Biochemist: The target is a bacterial HTH arsR-type domain-containing protein.

Target sequence: MSTRQPASQLLDAGDPVLGEATALLKAMANENRLRILCLLNGTELSVSELNAKLSLSQSALSQHLAILRREGMVTTRRSSQTIYYSLQGEHAKRIIDALAKLYLA

Starting minibinder sequence: SSSERFDRLISIDEKIESDPVEALRELVELLKESGFSDSDPYFPEGVAYILFVGVKNKDEDAIFLAKQILSILKEMGRENYEELFEELFQ

In silico complex, binder last:
């Protein structure tokens, strides 16, 4: 019973964990960045491919990708002269799944 | 060439976290030497990433170099970077 209290466990983990969680939430708290993360779920896309799916200037898309990468939400892979973006780790996917359950259940 | 610009930009990207002042200095030189265009791979997103990481710790030398990079980008007609980075200089 008490060992299944995620909020208490998160609070007990302390400032480093709360700081990382807050940074994660701040990075996701933008409609276009959330769209980018959803598009990268289960796949990888170049900037050109992302731009084709979004109504953003190249500059705005580039800036959002830089924020997501700095915050550890996405990673890059080089193939020849193309950079592909993909989700880094499981955190973004798990939050997206939770949001889907919250609003679409 | 586009290939040489791309390789140098990747090299800077790989060192930006460990040696931000040197990485930013190399980026200043790269931008001065070459004719980057929108057809160049990893441009402008690579420059945005390097700037954002480079000024994270608010090092005075890094901020000085970042302002040089913003000035060069403005001369290239890329003024929209300034909105992203005004917050970084607060």

Structural biologist: All the structures and binding effects we discuss are computed predictions, not measurements.

Biochemist: If we swap in D7G, D13K and Y81L, does the binder hold onto the target any differently?

Structural biologist: Yes, it is predicted to hold far less well than the starting design. Binder D7 and D13, on helix 1, form salt bridges with target R78 and R69, while binder Y81 only grazes the target. The variant has no reliable pose, but removing both acids and putting lysine near an arginine probably spoils the charge match.

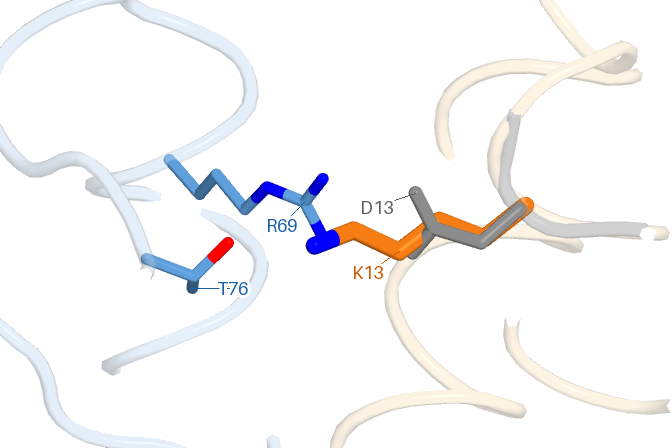
D13K laid onto the earlier pose near target R69 and T76, with the old side chain gray, the new one orange and target residues blue. The close-ups each come from a single predicted structure, whose polar contacts are dashed; the text goes by what most predictions agree on, which may be fewer bonds.

Biochemist: What happens to affinity when I10R, E45Q and N80E enter the starting design?

Structural biologist: Predicted affinity falls. Originally, binder I10 brushes target R78 and I83, binder E45 rests against target V47 and S62, and binder N80 hydrogen-bonds to target S59 and Q63. The new contacts are uncertain. An arginine near target R78 could be repelled, though no single substitution can be blamed.

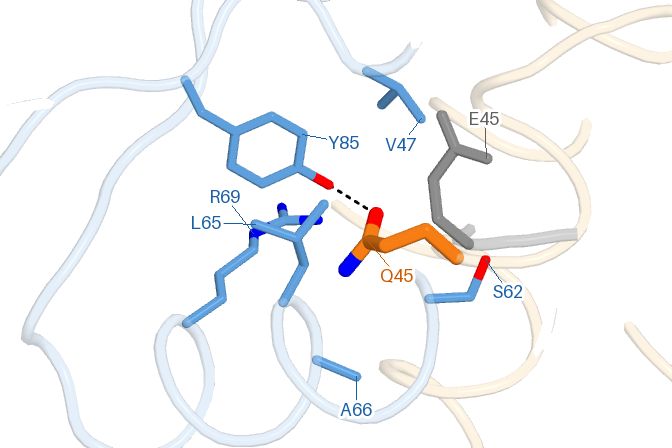
E45Q with target V47, S62, R69 and Y85.

Biochemist: Is the design with P44A, K56F and N80H better, worse or tied?

Structural biologist: Far worse, by prediction. It replaces binder P44, which lies against target Q58, binder K56, which skims target R70, and the asparagine that hydrogen-bonds to target S59. Losing those contacts may matter, but without a dependable pose I cannot say what replaces them.

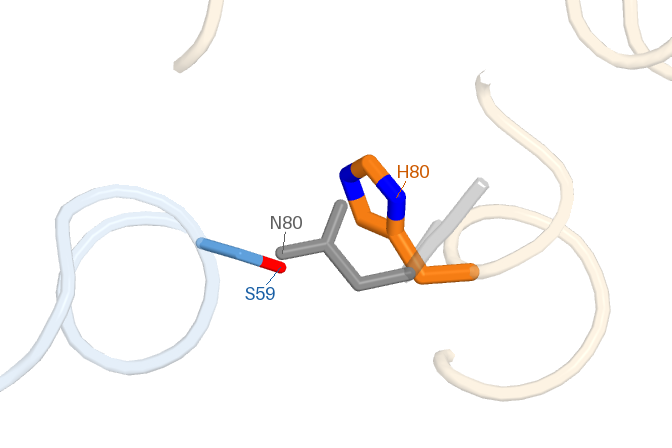
N80H beside target S59.

Biochemist: Do P41K, P44K and Y49D strengthen or weaken the complex?

Structural biologist: They weaken the modelled complex greatly. The binder's two prolines meet target Q81 and Q58, and its Y49 lies along target R69 and R70. The variant cannot be placed with confidence. Aspartate might seem suited to arginines, but it gives up the ring's broad surface, and the lysines bring positive charge to an already basic site.

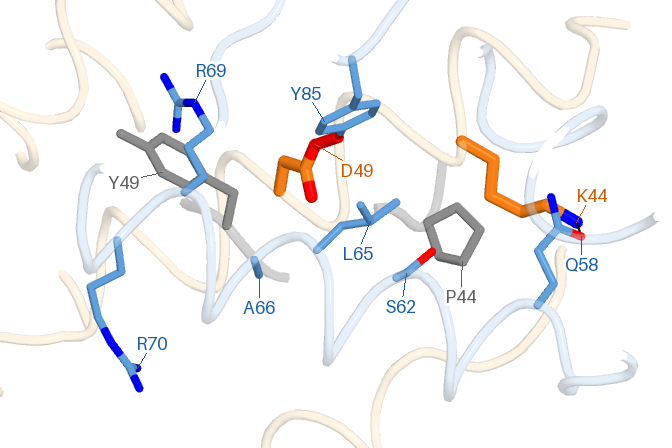
Y49D and P44K with target Q58, S62, R69 and R70.

Biochemist: What is the impact of P41G, F52E and R78E on binding strength?

Structural biologist: Computed binding strength decreases, so we keep the starting design. There, binder P41 contacts target Q81, binder F52 leans on target R70, and the binder's own R78 has no lasting contact. No trustworthy pose emerges for the variant. Trading a hydrophobic ring for a charge is one possible cost.

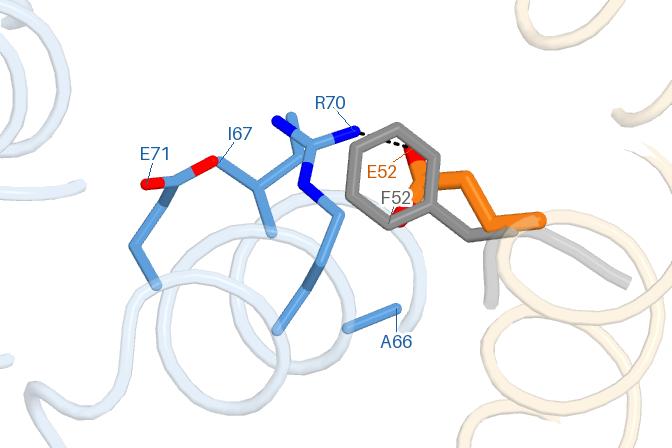
F52E with target A66, I67, R70 and E71.

Biochemist: What does F52L alone do to binding?

Structural biologist: It greatly enhances predicted binding. Where phenylalanine rests only on target R70, leucine nestles against target A66, I67 and R70. The smaller, branched side chain seems to fit this stretch of helix better while staying hydrophobic. As the sole substitution, F52L earns the credit, and this becomes the best design so far.

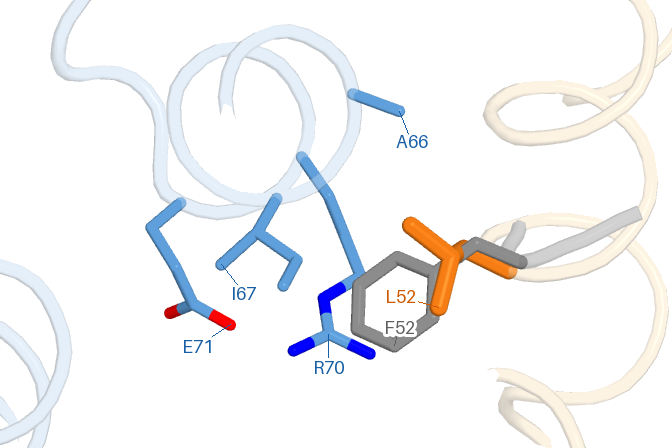
F52L with target A66, I67, R70 and E71.

Biochemist: If we add S39K, P41G and P44L, does the binder hold on any differently?

Structural biologist: Yes, it is expected to hold on better, and all three carry forward. Binder L44 settles against target Q58, which the proline only brushes in the preceding design. Binder K39 and G41 make glancing contacts, and position 41 leaves target Q81.

Elsewhere, binder D40 gains backbone hydrogen bonds with target S48 and binder I10 meets target I83, while binder Y42 and N80 lose hydrogen bonds to target R69 and S59. Removing two rigid prolines may let the loop and the start of helix 3 seat more closely.

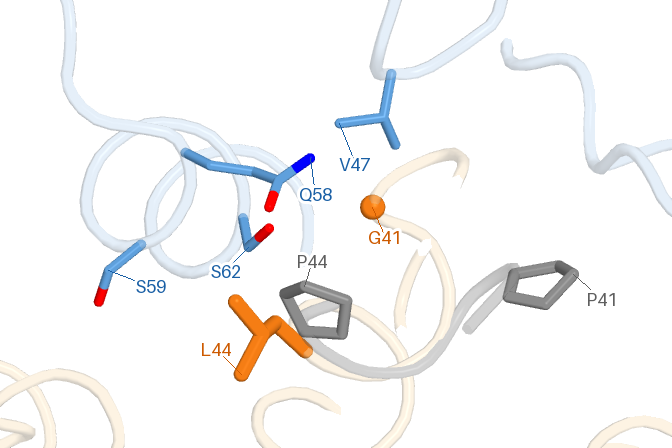
P41G and P44L near target V47, Q58, S59 and S62, with the old binder laid onto the new pose.

Biochemist: What happens to affinity with Y42D, N80G and E87N?

Structural biologist: Predicted affinity falls sharply from the best design so far. There, binder Y42 covers target I83, binder E87 forms a salt bridge with target R70, and binder N80 makes only faint contact. The new pose is uncertain, but losing both a ring and a charge pair could account for the drop.

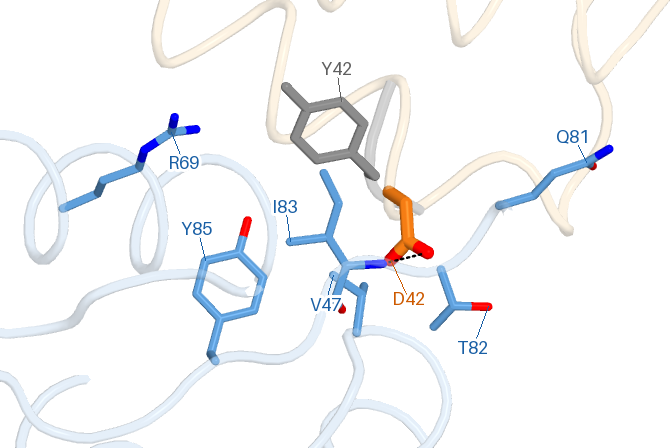
Y42D with target V47, Q81, T82 and I83.

Biochemist: How would you tag I10M, Y42D and E87N: better, worse or tie?

Structural biologist: Much worse in the predictions. Binder M10 only skims target I83, where isoleucine sits firmly, and binder N87 loses the salt bridge to target R70. Binder D42 contacts target T82 and I83, even hydrogen-bonding to the latter's backbone, yet binder D40 loses its bonds to target S48. The new polar contact apparently cannot repay those losses.

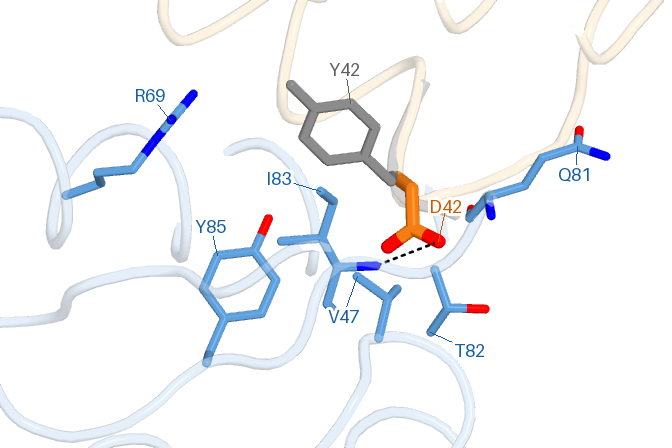
Y42D with target R69, T82, I83 and Y85.

Biochemist: Do S2E, I50T and D61E make the complex stronger or weaker?

Structural biologist: Weaker, as modelled. None of these positions holds the target steadily, although the new binder E2 grazes target Q81, so their own contacts don't explain it. Binder I10 and Y49 lose contact with target I83 and A66, respectively, which suggests an indirect effect.

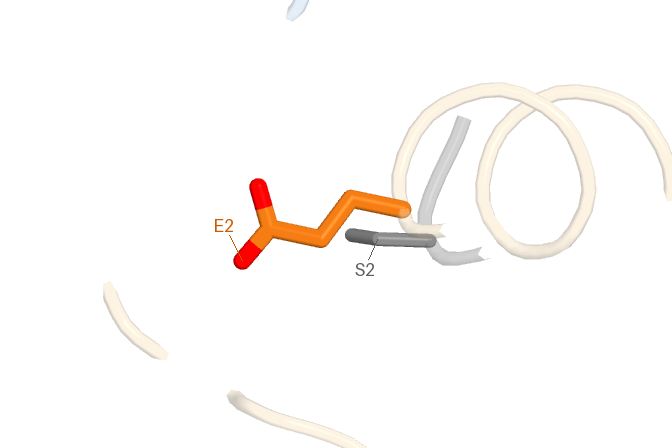
S2E, with no target residue close enough to be drawn.

Biochemist: How do Y42D, K58R and S71E affect binding strength?

Structural biologist: Predicted binding strength decreases steeply. Binder positions 58 and 71 have no steady contact before or after, and binder D42 still meets target I83. However, binder I10 leaves that residue and binder D40 loses its backbone bonds to target S48. Broader contact by binder L44 and a salt bridge from binder E83 to target R33 do not compensate. Each design with Y42D fares much worse, suggesting that the ring supports this region, though it is never changed alone.

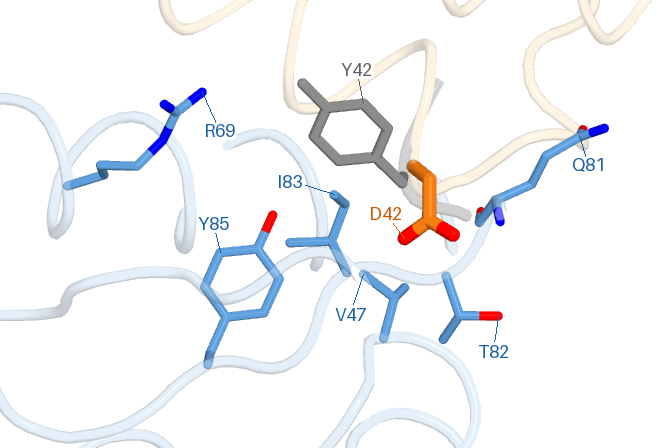
Y42D with target V47, R69, I83 and Y85.

Biochemist: What do F6W, D13Q and E45P do to binding?

Structural biologist: They severely impair computed binding. Binder W6 keeps the contacts with target R78 and I83 but misses target Q81, and binder Q13 offers target R69 a hydrogen bond in place of a salt bridge. In the best design so far, binder E45 pairs with target R69 and hydrogen-bonds to target Y85 and the backbone of target A66. Proline makes none of those polar links and may also strain helix 3.

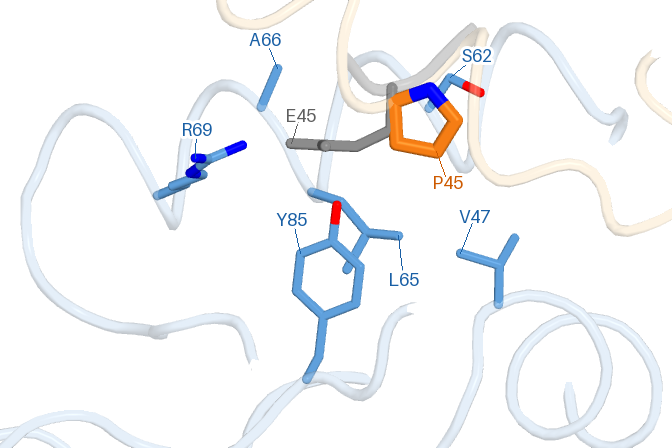
E45P with target S62, L65, A66, R69 and Y85.

Biochemist: If we swap in L44N, Y49F and L52I, does the binder's hold change?

Structural biologist: Yes, its predicted hold is far weaker. Binder N44 merely brushes target Q58, binder F49 loses target A66, and binder I52 loses target I67. The salt bridge from binder E87 to target R70 also disappears. Even conservative substitutions seem able to disturb the fit, though their effects cannot be separated from that of L44N.

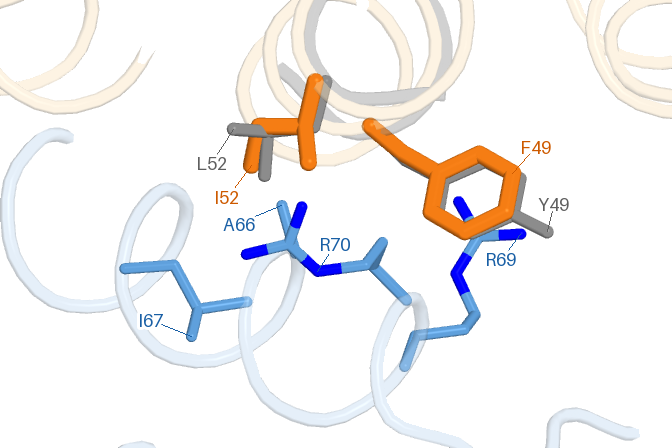
Y49F and L52I with target A66, I67, R69 and R70.

Biochemist: What happens to affinity when G46A, N80G and Y81V are introduced?

Structural biologist: Predicted affinity rises, making this the best design so far. Binder A46, like the glycine it replaces, just grazes target R69. Binder G80 makes a backbone hydrogen bond to target Q63, which the asparagine only skims, while binder V81 gives up tyrosine's contact with that residue. Binder E87 also gains contact with target I67. Alanine may steady helix 3, and the smaller residues may let the loop and helix 5 settle, but the credit belongs to the set.

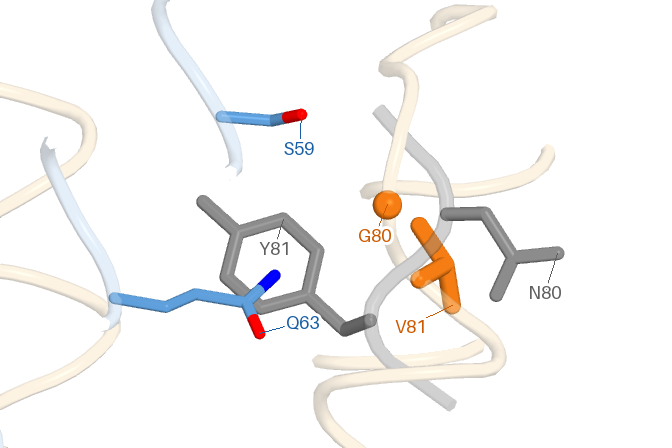
N80G and Y81V with target S59 and Q63.

Biochemist: Is adding F6A to that design better, worse or a tie?

Structural biologist: Far worse, by prediction. Binder F6 lies against target R78, Q81 and I83, whereas alanine makes no steady contact. A new backbone hydrogen bond from binder E79 to target S59 does not make up for it. This single substitution points to a need for the ring's bulk here.

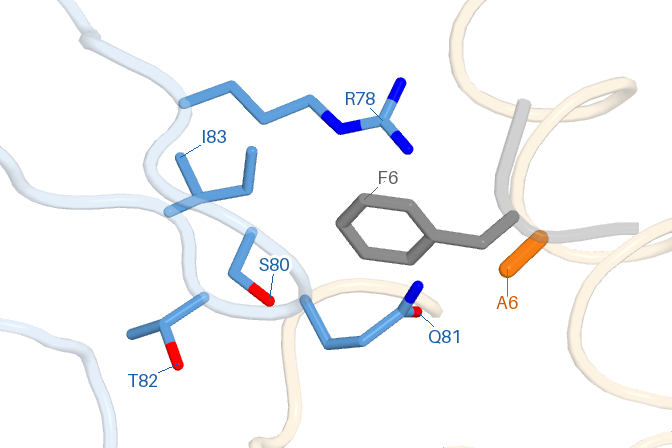
F6A with target R78, Q81 and I83.

Biochemist: Do G41Y, E45L and G80T strengthen or weaken the complex?

Structural biologist: They greatly weaken the predicted complex, and the pose shifts. Binder Y41 reaches target Q58, but binder T80 loses the bond to target Q63. Binder L45 touches target S59 and S62 without any of glutamate's polar links, and binder Y42 moves from target I83 to target Q58. Losing the glutamate anchor or crowding the loop could each displace the binder.

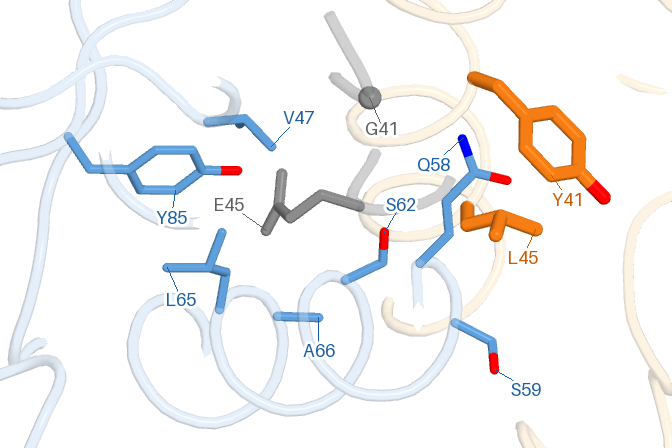
E45L and G41Y with target Q58, S59, S62 and Y85.

Biochemist: Which design is best overall?

Structural biologist: The one carrying S39K, P41G, P44L, G46A, F52L, N80G and Y81V. It is predicted to bind far better than the start, with a confidently modelled interface.

Final sequence: SSSERFDRLISIDEKIESDPVEALRELVELLKESGFSDKDGYFLEAVAYILLVGVKNKDEDAIFLAKQILSILKEMGREGVEELFEELFQ

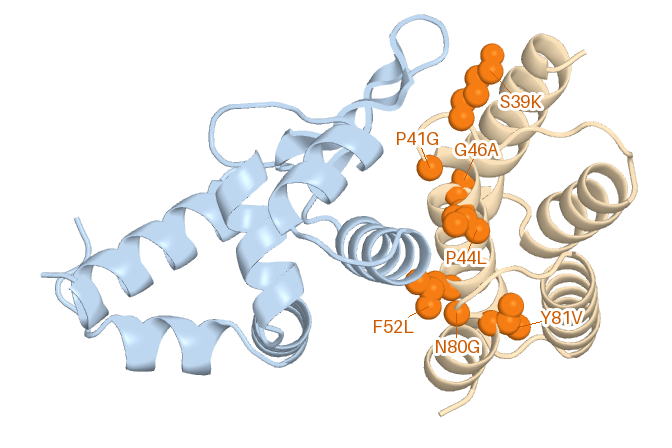
The whole final complex, with the target pale blue, the binder pale orange and side chains that differ from the start as orange spheres.

Biochemist: So what does this target want from a binder?

Structural biologist: The predictions favor acids facing its arginines: binder D7 at target R78, binder D13 and E45 at target R69, and binder E87 at target R70. They also favor well-fitted nonpolar surfaces. Binder F6, I10 and Y42 gather around target I83, binder L44 meets target Q58, and binder Y49 and L52 cover the target helix around A66 and R70. Binder D40 hydrogen-bonds to target S48, while binder A48, L84 and the G80 backbone engage target Q63.

The clearest evidence is for phenylalanine at binder position 6 and leucine at 52. Glycines at binder positions 41 and 80 are favored only as parts of combinations. The predictions argue against shrinking binder F6 and, less directly, against removing the interface acids or putting charged side chains in place of binder Y42, Y49 or L52.